# Editing a minibinder against a phage minor capsid protein

The target is a minor capsid protein from an unclassified Caudoviricetes phage, possibly just one domain of it: MRESILVLYSANDLTSLSAKERMLNFLKASATSDIKYEKQTRNSYEVDFENGNRIIALPIGTPIRGMRVTHLFLAKEIFSLGNIEDYIADWCIPNMATQDMYSGVSPNDRTYVFELKNGLLNLDFYQIIVDESKN

The starting design is a 91-residue minibinder: MSEYKKLFKKSPEEVVEFVREQVKKQGKSEEDVIGAVIAILGVLAYAQPDKAEEYKEKIKEVAKEFGLKPNNLSLTEEEFAEYYAEKFGLQ

At the site, the binder's strand pairs with the target strand running from L121 to I129. Binder helices 1 to 3 cover a largely hydrophobic target surface that includes F79, I93 and A97, while helix 5 lies against target F26 and F125.

All structures and binding effects here are computed predictions, not measurements. Each candidate is made from, and compared with, the best design so far, called the working design. Edits always refer to binder residues.

## Candidate 1

What happens with S2W and E77Y? Predicted binding is greatly reduced, and the starting design stays. Loop residue S2 only grazes the target, but E77 in helix 5 forms a salt bridge with target R22 and hydrogen bonds with target L121. Tyrosine cannot supply that charge, a plausible cause, though the candidate has no reliable pose to inspect.

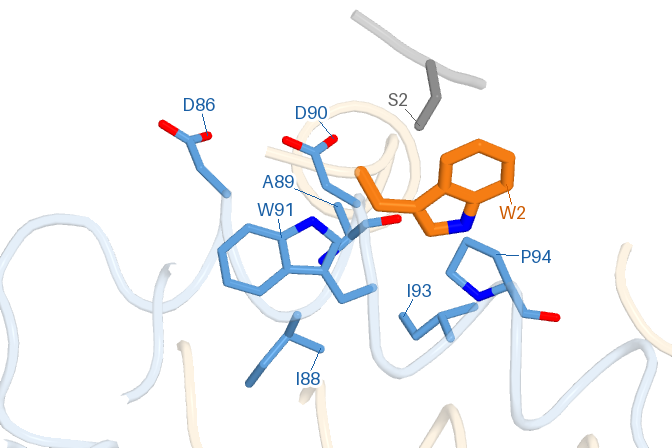
S2W overlaid on the earlier pose near target A89 and D90, with the old side chain gray, the new one orange and target residues blue. Only one of the repeated predictions is pictured each time, with dashes for its possible hydrogen bonds; only those that persist from model to model count as bonds in the text.

## Candidate 2

How do D32I, L44I and F88Y fare? Predicted binding is essentially unchanged, so none is kept. In helix 3, I32 gains contact with target G104 and I44 sits more firmly against target I93. In helix 5, Y88 trades contact with target H71 for hydrogen bonds to target D109 and Y112. Binder N71 loses a hydrogen bond, which may offset these gains.

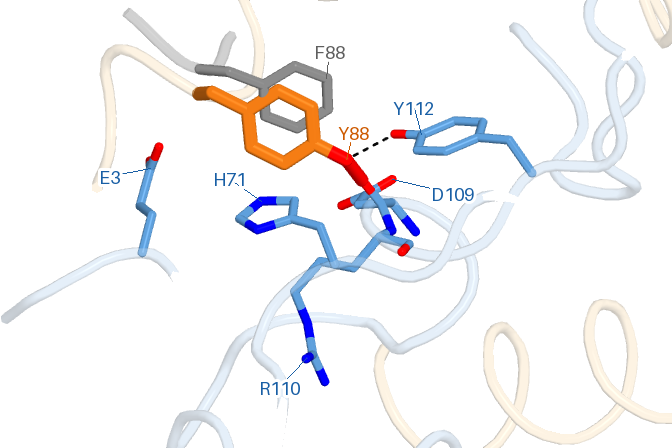
F88Y with target H71, D109, R110 and Y112.

## Candidate 3

What follows from P70V and K87R? Predicted binding is improved, and this becomes the working design. P70 hardly reaches target Y126, whereas valine, a good strand former, rests against it. In helix 5, K87 has no lasting partner, but arginine forms a salt bridge with target D109. Either edit could account for the gain.

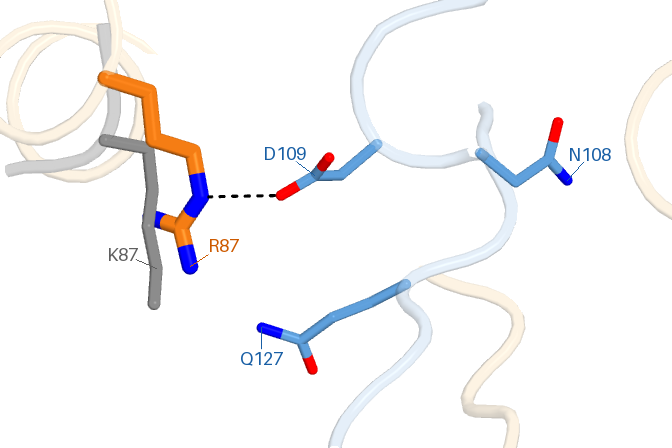
K87R with target N108, D109 and Q127.

## Candidate 4

Do A45K, L68V and F88L make a difference? The set is expected to help, and all three join the working design. Replacing a small alanine in helix 3, K45 forms a salt bridge with target D124 and a hydrogen bond with target Y126. Loop residue V68 keeps leucine's contacts with target I128 and V130. Position 88, which lay against target E3, now meets target H71 and F73. Better matching of both charged and greasy surfaces may explain the result.

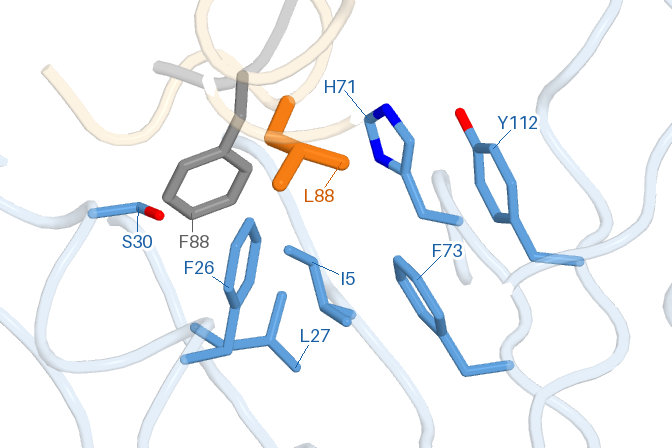
F88L among target F26, H71, F73 and Y112.

## Candidate 5

What about E31R and A36I, both in helix 3? They are predicted to be harmful and are dropped. R31 adds target S106 to its contact with target V130, and the bulkier I36 reaches target A97 and N108. However, binder I40 loses target I93, and binder K45 and I59 lose their links to target Y126. The added bulk may unsettle the helix's fit.

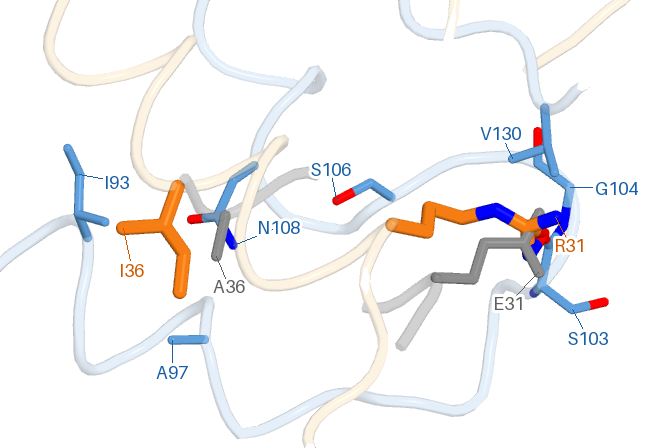
E31R and A36I with target A97, S106, N108 and V130.

## Candidate 6

And if N71Q accompanies E31R and A36I? Predicted binding is about level with the working design, which stays. On the strand, Q71 keeps the backbone pairing with target Q127, trading a side-chain hydrogen bond for packing against target Q127 and I129. R31 now meets target I128, and I36 meets target P107. Since only N71Q separates this from candidate 5, it appears to offset that penalty.

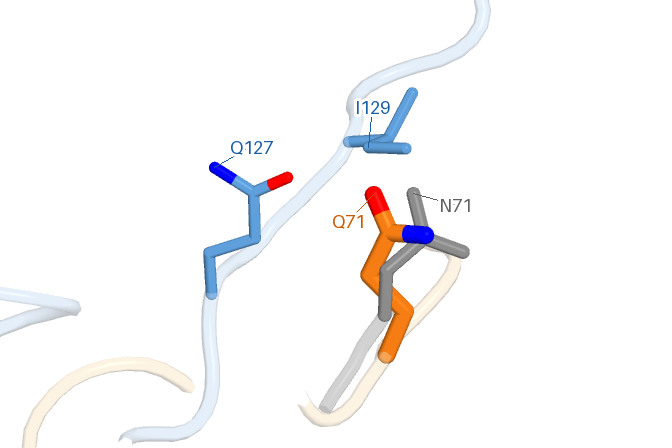
N71Q beside target Q127 and I129.

## Candidate 7

How does helix 5 take R87K and L88K? The pair is predicted to be harmless, but brings no gain and is not kept. K87 retains the salt bridge with target D109, so arginine is not essential for it. K88 gives up target H71 and F73 for a salt bridge with target E3, apparently an even exchange.

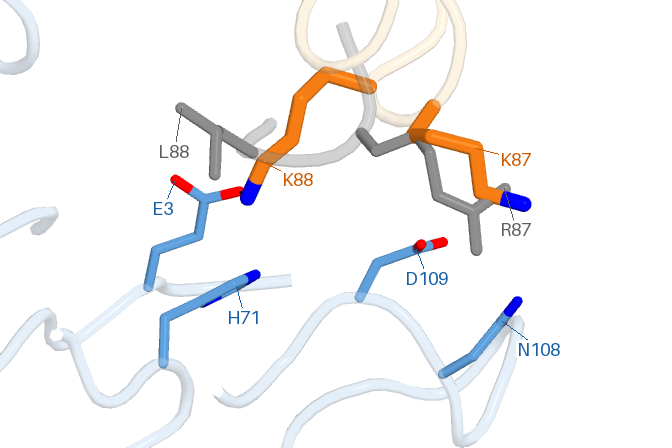
L88K and R87K near target E3, H71 and D109, with the old binder overlaid on the new pose.

## Candidate 8

What comes of N71R, N72K and L90E? Predicted binding is essentially unchanged, and the working design stands. R71 preserves the hydrogen bonds with target Q127, while K72 swaps hydrogen bonds for a salt bridge with target D124. In the tail, E90 abandons leucine's contacts, including target I5, L27 and A31. The pose shifts and binder helix 1 gains contacts, which may compensate.

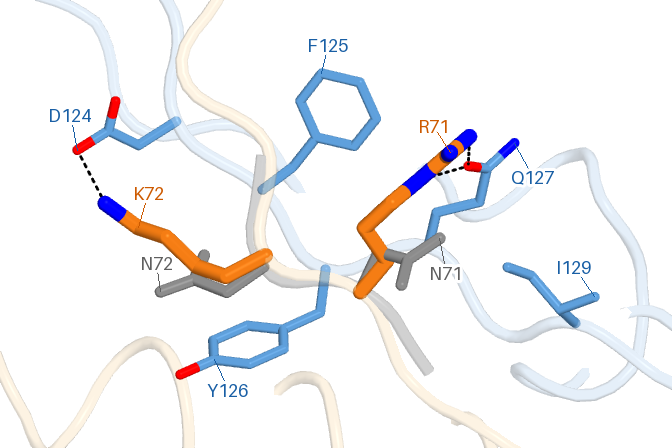
N71R and N72K along target D124 to I129.

## Candidate 9

Where do V23A, E31K and V70I lead? Predicted binding is reduced, so they are discarded. Shortening V23 in helix 2 removes its contact with target A97, and K31 loses touch with target V130. I70 keeps target Y126 and adds target I128, but this seemingly fails to repay the losses.

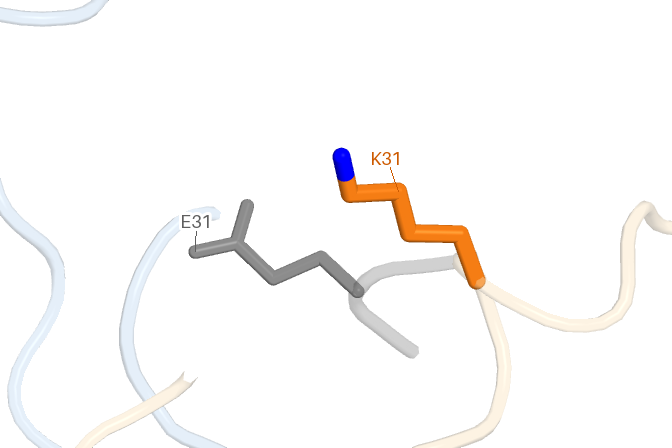
E31K, with the old binder overlaid on the new pose and no target residue close enough to draw.

## Candidate 10

What is the effect of R20K and E31R? Predicted binding stays much the same, and neither is adopted. Position 20 in helix 2 has no consistent partner before or after. R31 exchanges contact with target V130 for a salt bridge with target E132. This suggests that A36I, alone or in combination, lies behind candidate 5's penalty.

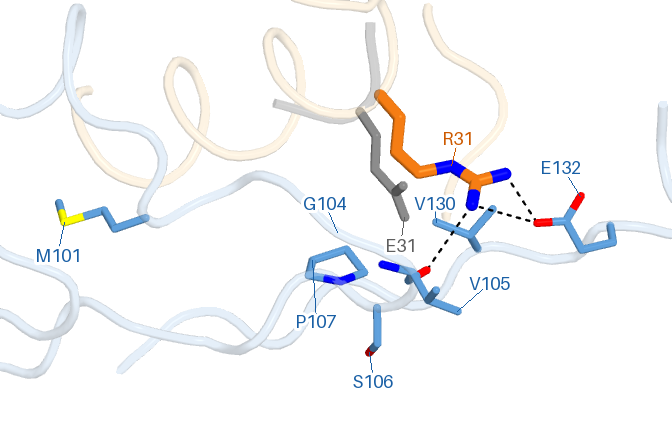
E31R near target V130 and E132.

## Candidate 11

How do G35F, L75Q and Q91H turn out? They are expected to hurt severely and are rejected. No dependable pose emerges, so only the old contacts offer clues. G35 in helix 3 skims target P107 and I128, perhaps leaving no room for a ring. Strand residue L75 lies against target F125, a poorer match for polar glutamine. Terminal Q91 touches target T32.

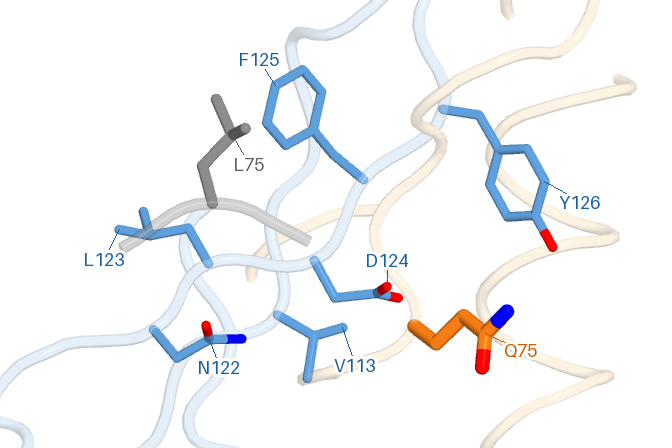
L75Q overlaid on the earlier pose near target L123 and F125.

## Candidate 12

What do L7V, K69W and E77D bring? Predicted binding is sharply reduced, and the working design is retained. In helix 1, the shorter V7 no longer reaches target I93. W69 keeps its strand pairing with target I129, but its side chain meets target D131 instead. D77 preserves the salt bridge with target R22 yet loses a side-chain hydrogen bond to the target L121 backbone. Reach may matter here, although these modest changes do not clearly explain so large a drop.

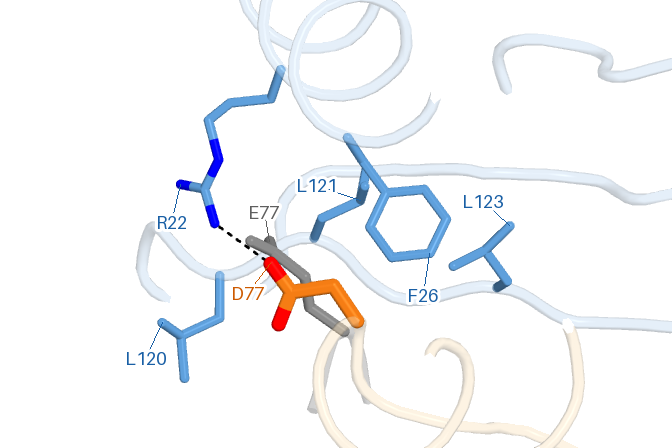
E77D with target R22, F26 and L121.

## Candidate 13

What results from Y46S and F80Y? The pair is predicted to be very harmful and is left behind; the complex cannot be modelled with confidence. Y46 in helix 3 fills a site formed by target K76, F79, V113 and D124, which serine would leave largely empty. F80 in helix 5 nestles among target F26, Y112, L123 and F125, where an added hydroxyl could be costly to bury.

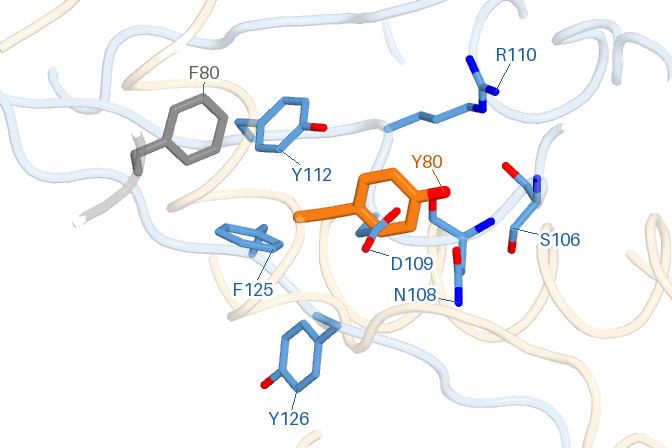
F80Y overlaid on the earlier pose near target Y112 and F125.

## Candidate 14

How do A47D, I59L and L73M compare? Predicted binding falls a long way, so none is carried forward. L59 in helix 4 still touches target Y126, and strand residue M73 retains target F125 and Q127. In helix 3, D47 loses alanine's contact with target F79 and brings a negative charge near target E85. That repulsion is the likeliest cause, though it is not tested alone.

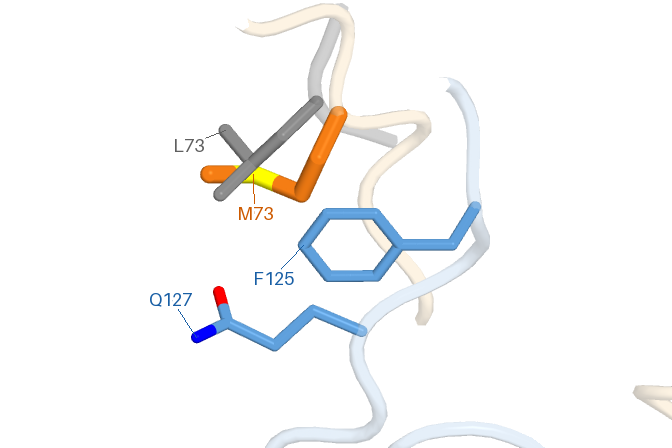
L73M beside target F125 and Q127.

## Candidate 15

What happens in helix 3 with I38L and Y46E? Predicted binding is greatly reduced, and both are dropped. L38 keeps target I128 but loses target Y126. E46 gains a salt bridge with target K76, yet gives up the ring's contacts with target F79 and V113 and sits near the like-charged target D124. The salt bridge seems a poor substitute for aromatic packing.

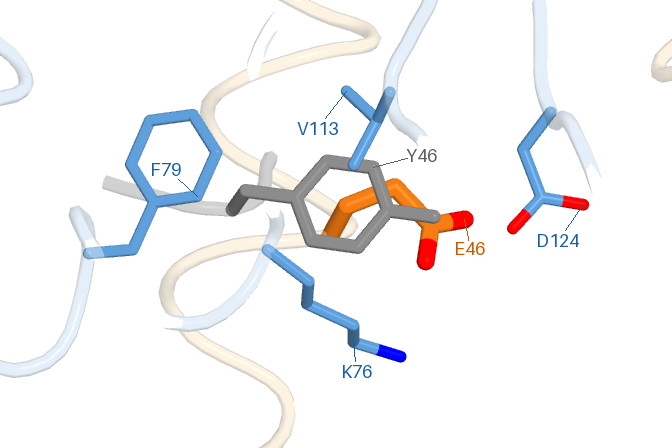
Y46E among target K76, F79, V113 and D124.

## Candidate 16

What about Q26K, V43L and Y46K? These are expected to hurt badly and are not kept. With no trustworthy pose, any explanation is tentative. Q26 in helix 2 normally touches target T98, and V43 in helix 3 fits against target F79 and M96, where leucine might crowd. K46 could complement target D124, but lacks the ring and could repel target K76.

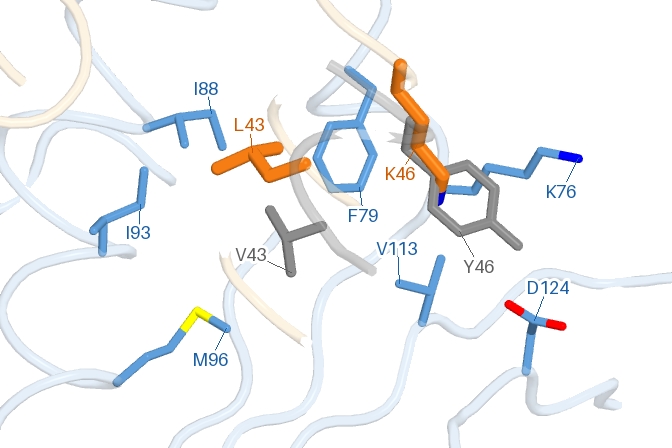
V43L and Y46K overlaid on the earlier pose near target K76, F79, M96 and D124.

## Candidate 17

How does the binder respond to I38K and V68T? Predicted binding is far weaker, so the working design holds. I38 lies against target Y126 and I128, and V68 against target I128 and V130. Both edits put polar groups on this hydrophobic patch, a reasonable explanation, although the new pose is too uncertain to confirm it.

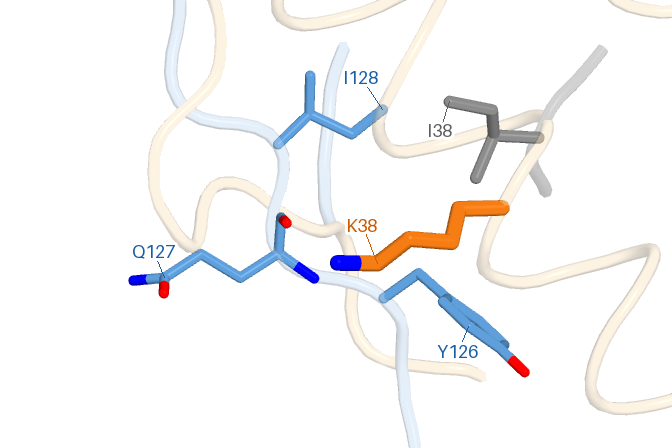
I38K overlaid on the earlier pose beside target Y126, Q127 and I128.

## Candidate 18

What do Q26W and Y46F change? Predicted binding is about the same, and they are not adopted. W26 still touches target T98. F46 loses the hydrogen bond to target D124 but keeps tyrosine's packing. Taken with the serine, glutamate and lysine candidates, this suggests that the ring matters more than the hydroxyl.

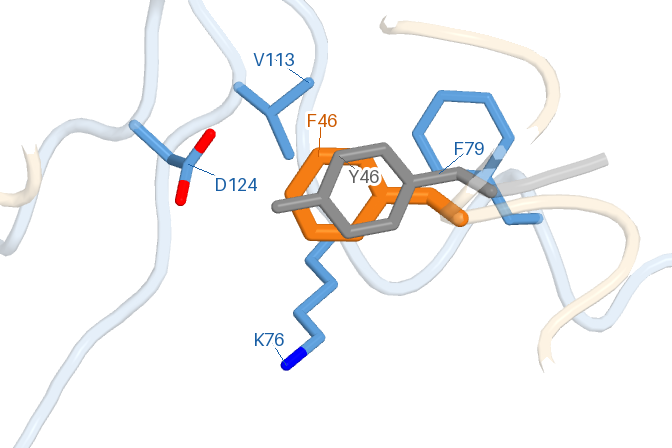
Y46F among target K76, F79, V113 and D124.

## Candidate 19

What follows from I59V, F80L and L90F? The combination is predicted to be harmful and is discarded. V59 still meets target Y126. The smaller L80 keeps target F26 and L123 but loses target Y112 and F125, while F90 trades target L27 and S30 for target I55. An underfilled pocket at position 80 is a plausible cause.

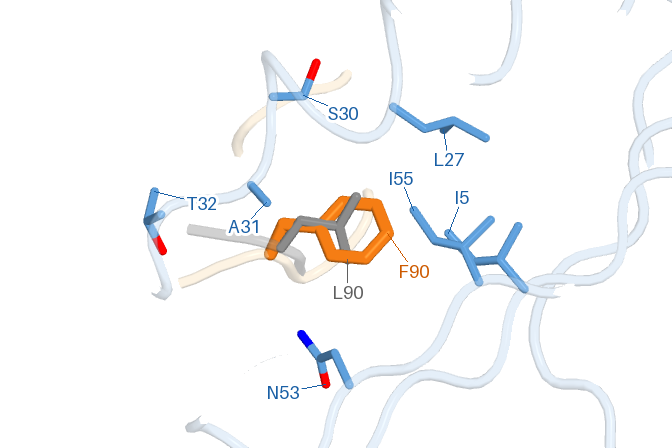
L90F near target I5, L27, A31, N53 and I55.

## The resulting design

The best design overall is candidate 4, carrying A45K, L68V, P70V, K87R and F88L. Its modelled interface is confident, and predicted binding is greatly improved over the start.

Its sequence is: MSEYKKLFKKSPEEVVEFVREQVKKQGKSEEDVIGAVIAILGVLKYAQPDKAEEYKEKIKEVAKEFGVKVNNLSLTEEEFAEYYAERLGLQ

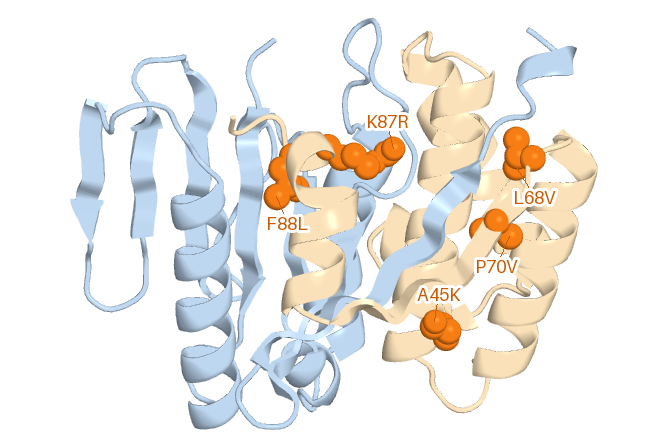
The final complex, with the target pale blue, the binder pale orange and side chains that differ from the start as orange spheres.

## What this target wants

The predictions favor a binder strand, positions 69 to 75, paired with the target's strand and flanked by well-fitted hydrophobic side chains. Because edits come in groups, individual preferences remain inferences.

On the binder, they favor an aromatic ring at 46 against target F79 and V113, phenylalanine at 80 and leucine at 75 against target F125, and branched hydrophobic residues at 38, 68 and 70 over target Y126 and I128. Binder L7, V23, I40 and V43 cover the target surface around I93, M96 and A97. Favored charges are glutamate at binder 77 for target R22, lysine at 45 for target D124 and a basic residue at 87 for target D109. Binder positions 71 and 88 appear more tolerant.

The predictions argue against shrinking the hydrophobic anchors or making them polar, adding bulk at binder 35, and placing acids at binder 46 or 47, near target D124 and E85. They favor new salt bridges that leave the existing packing intact.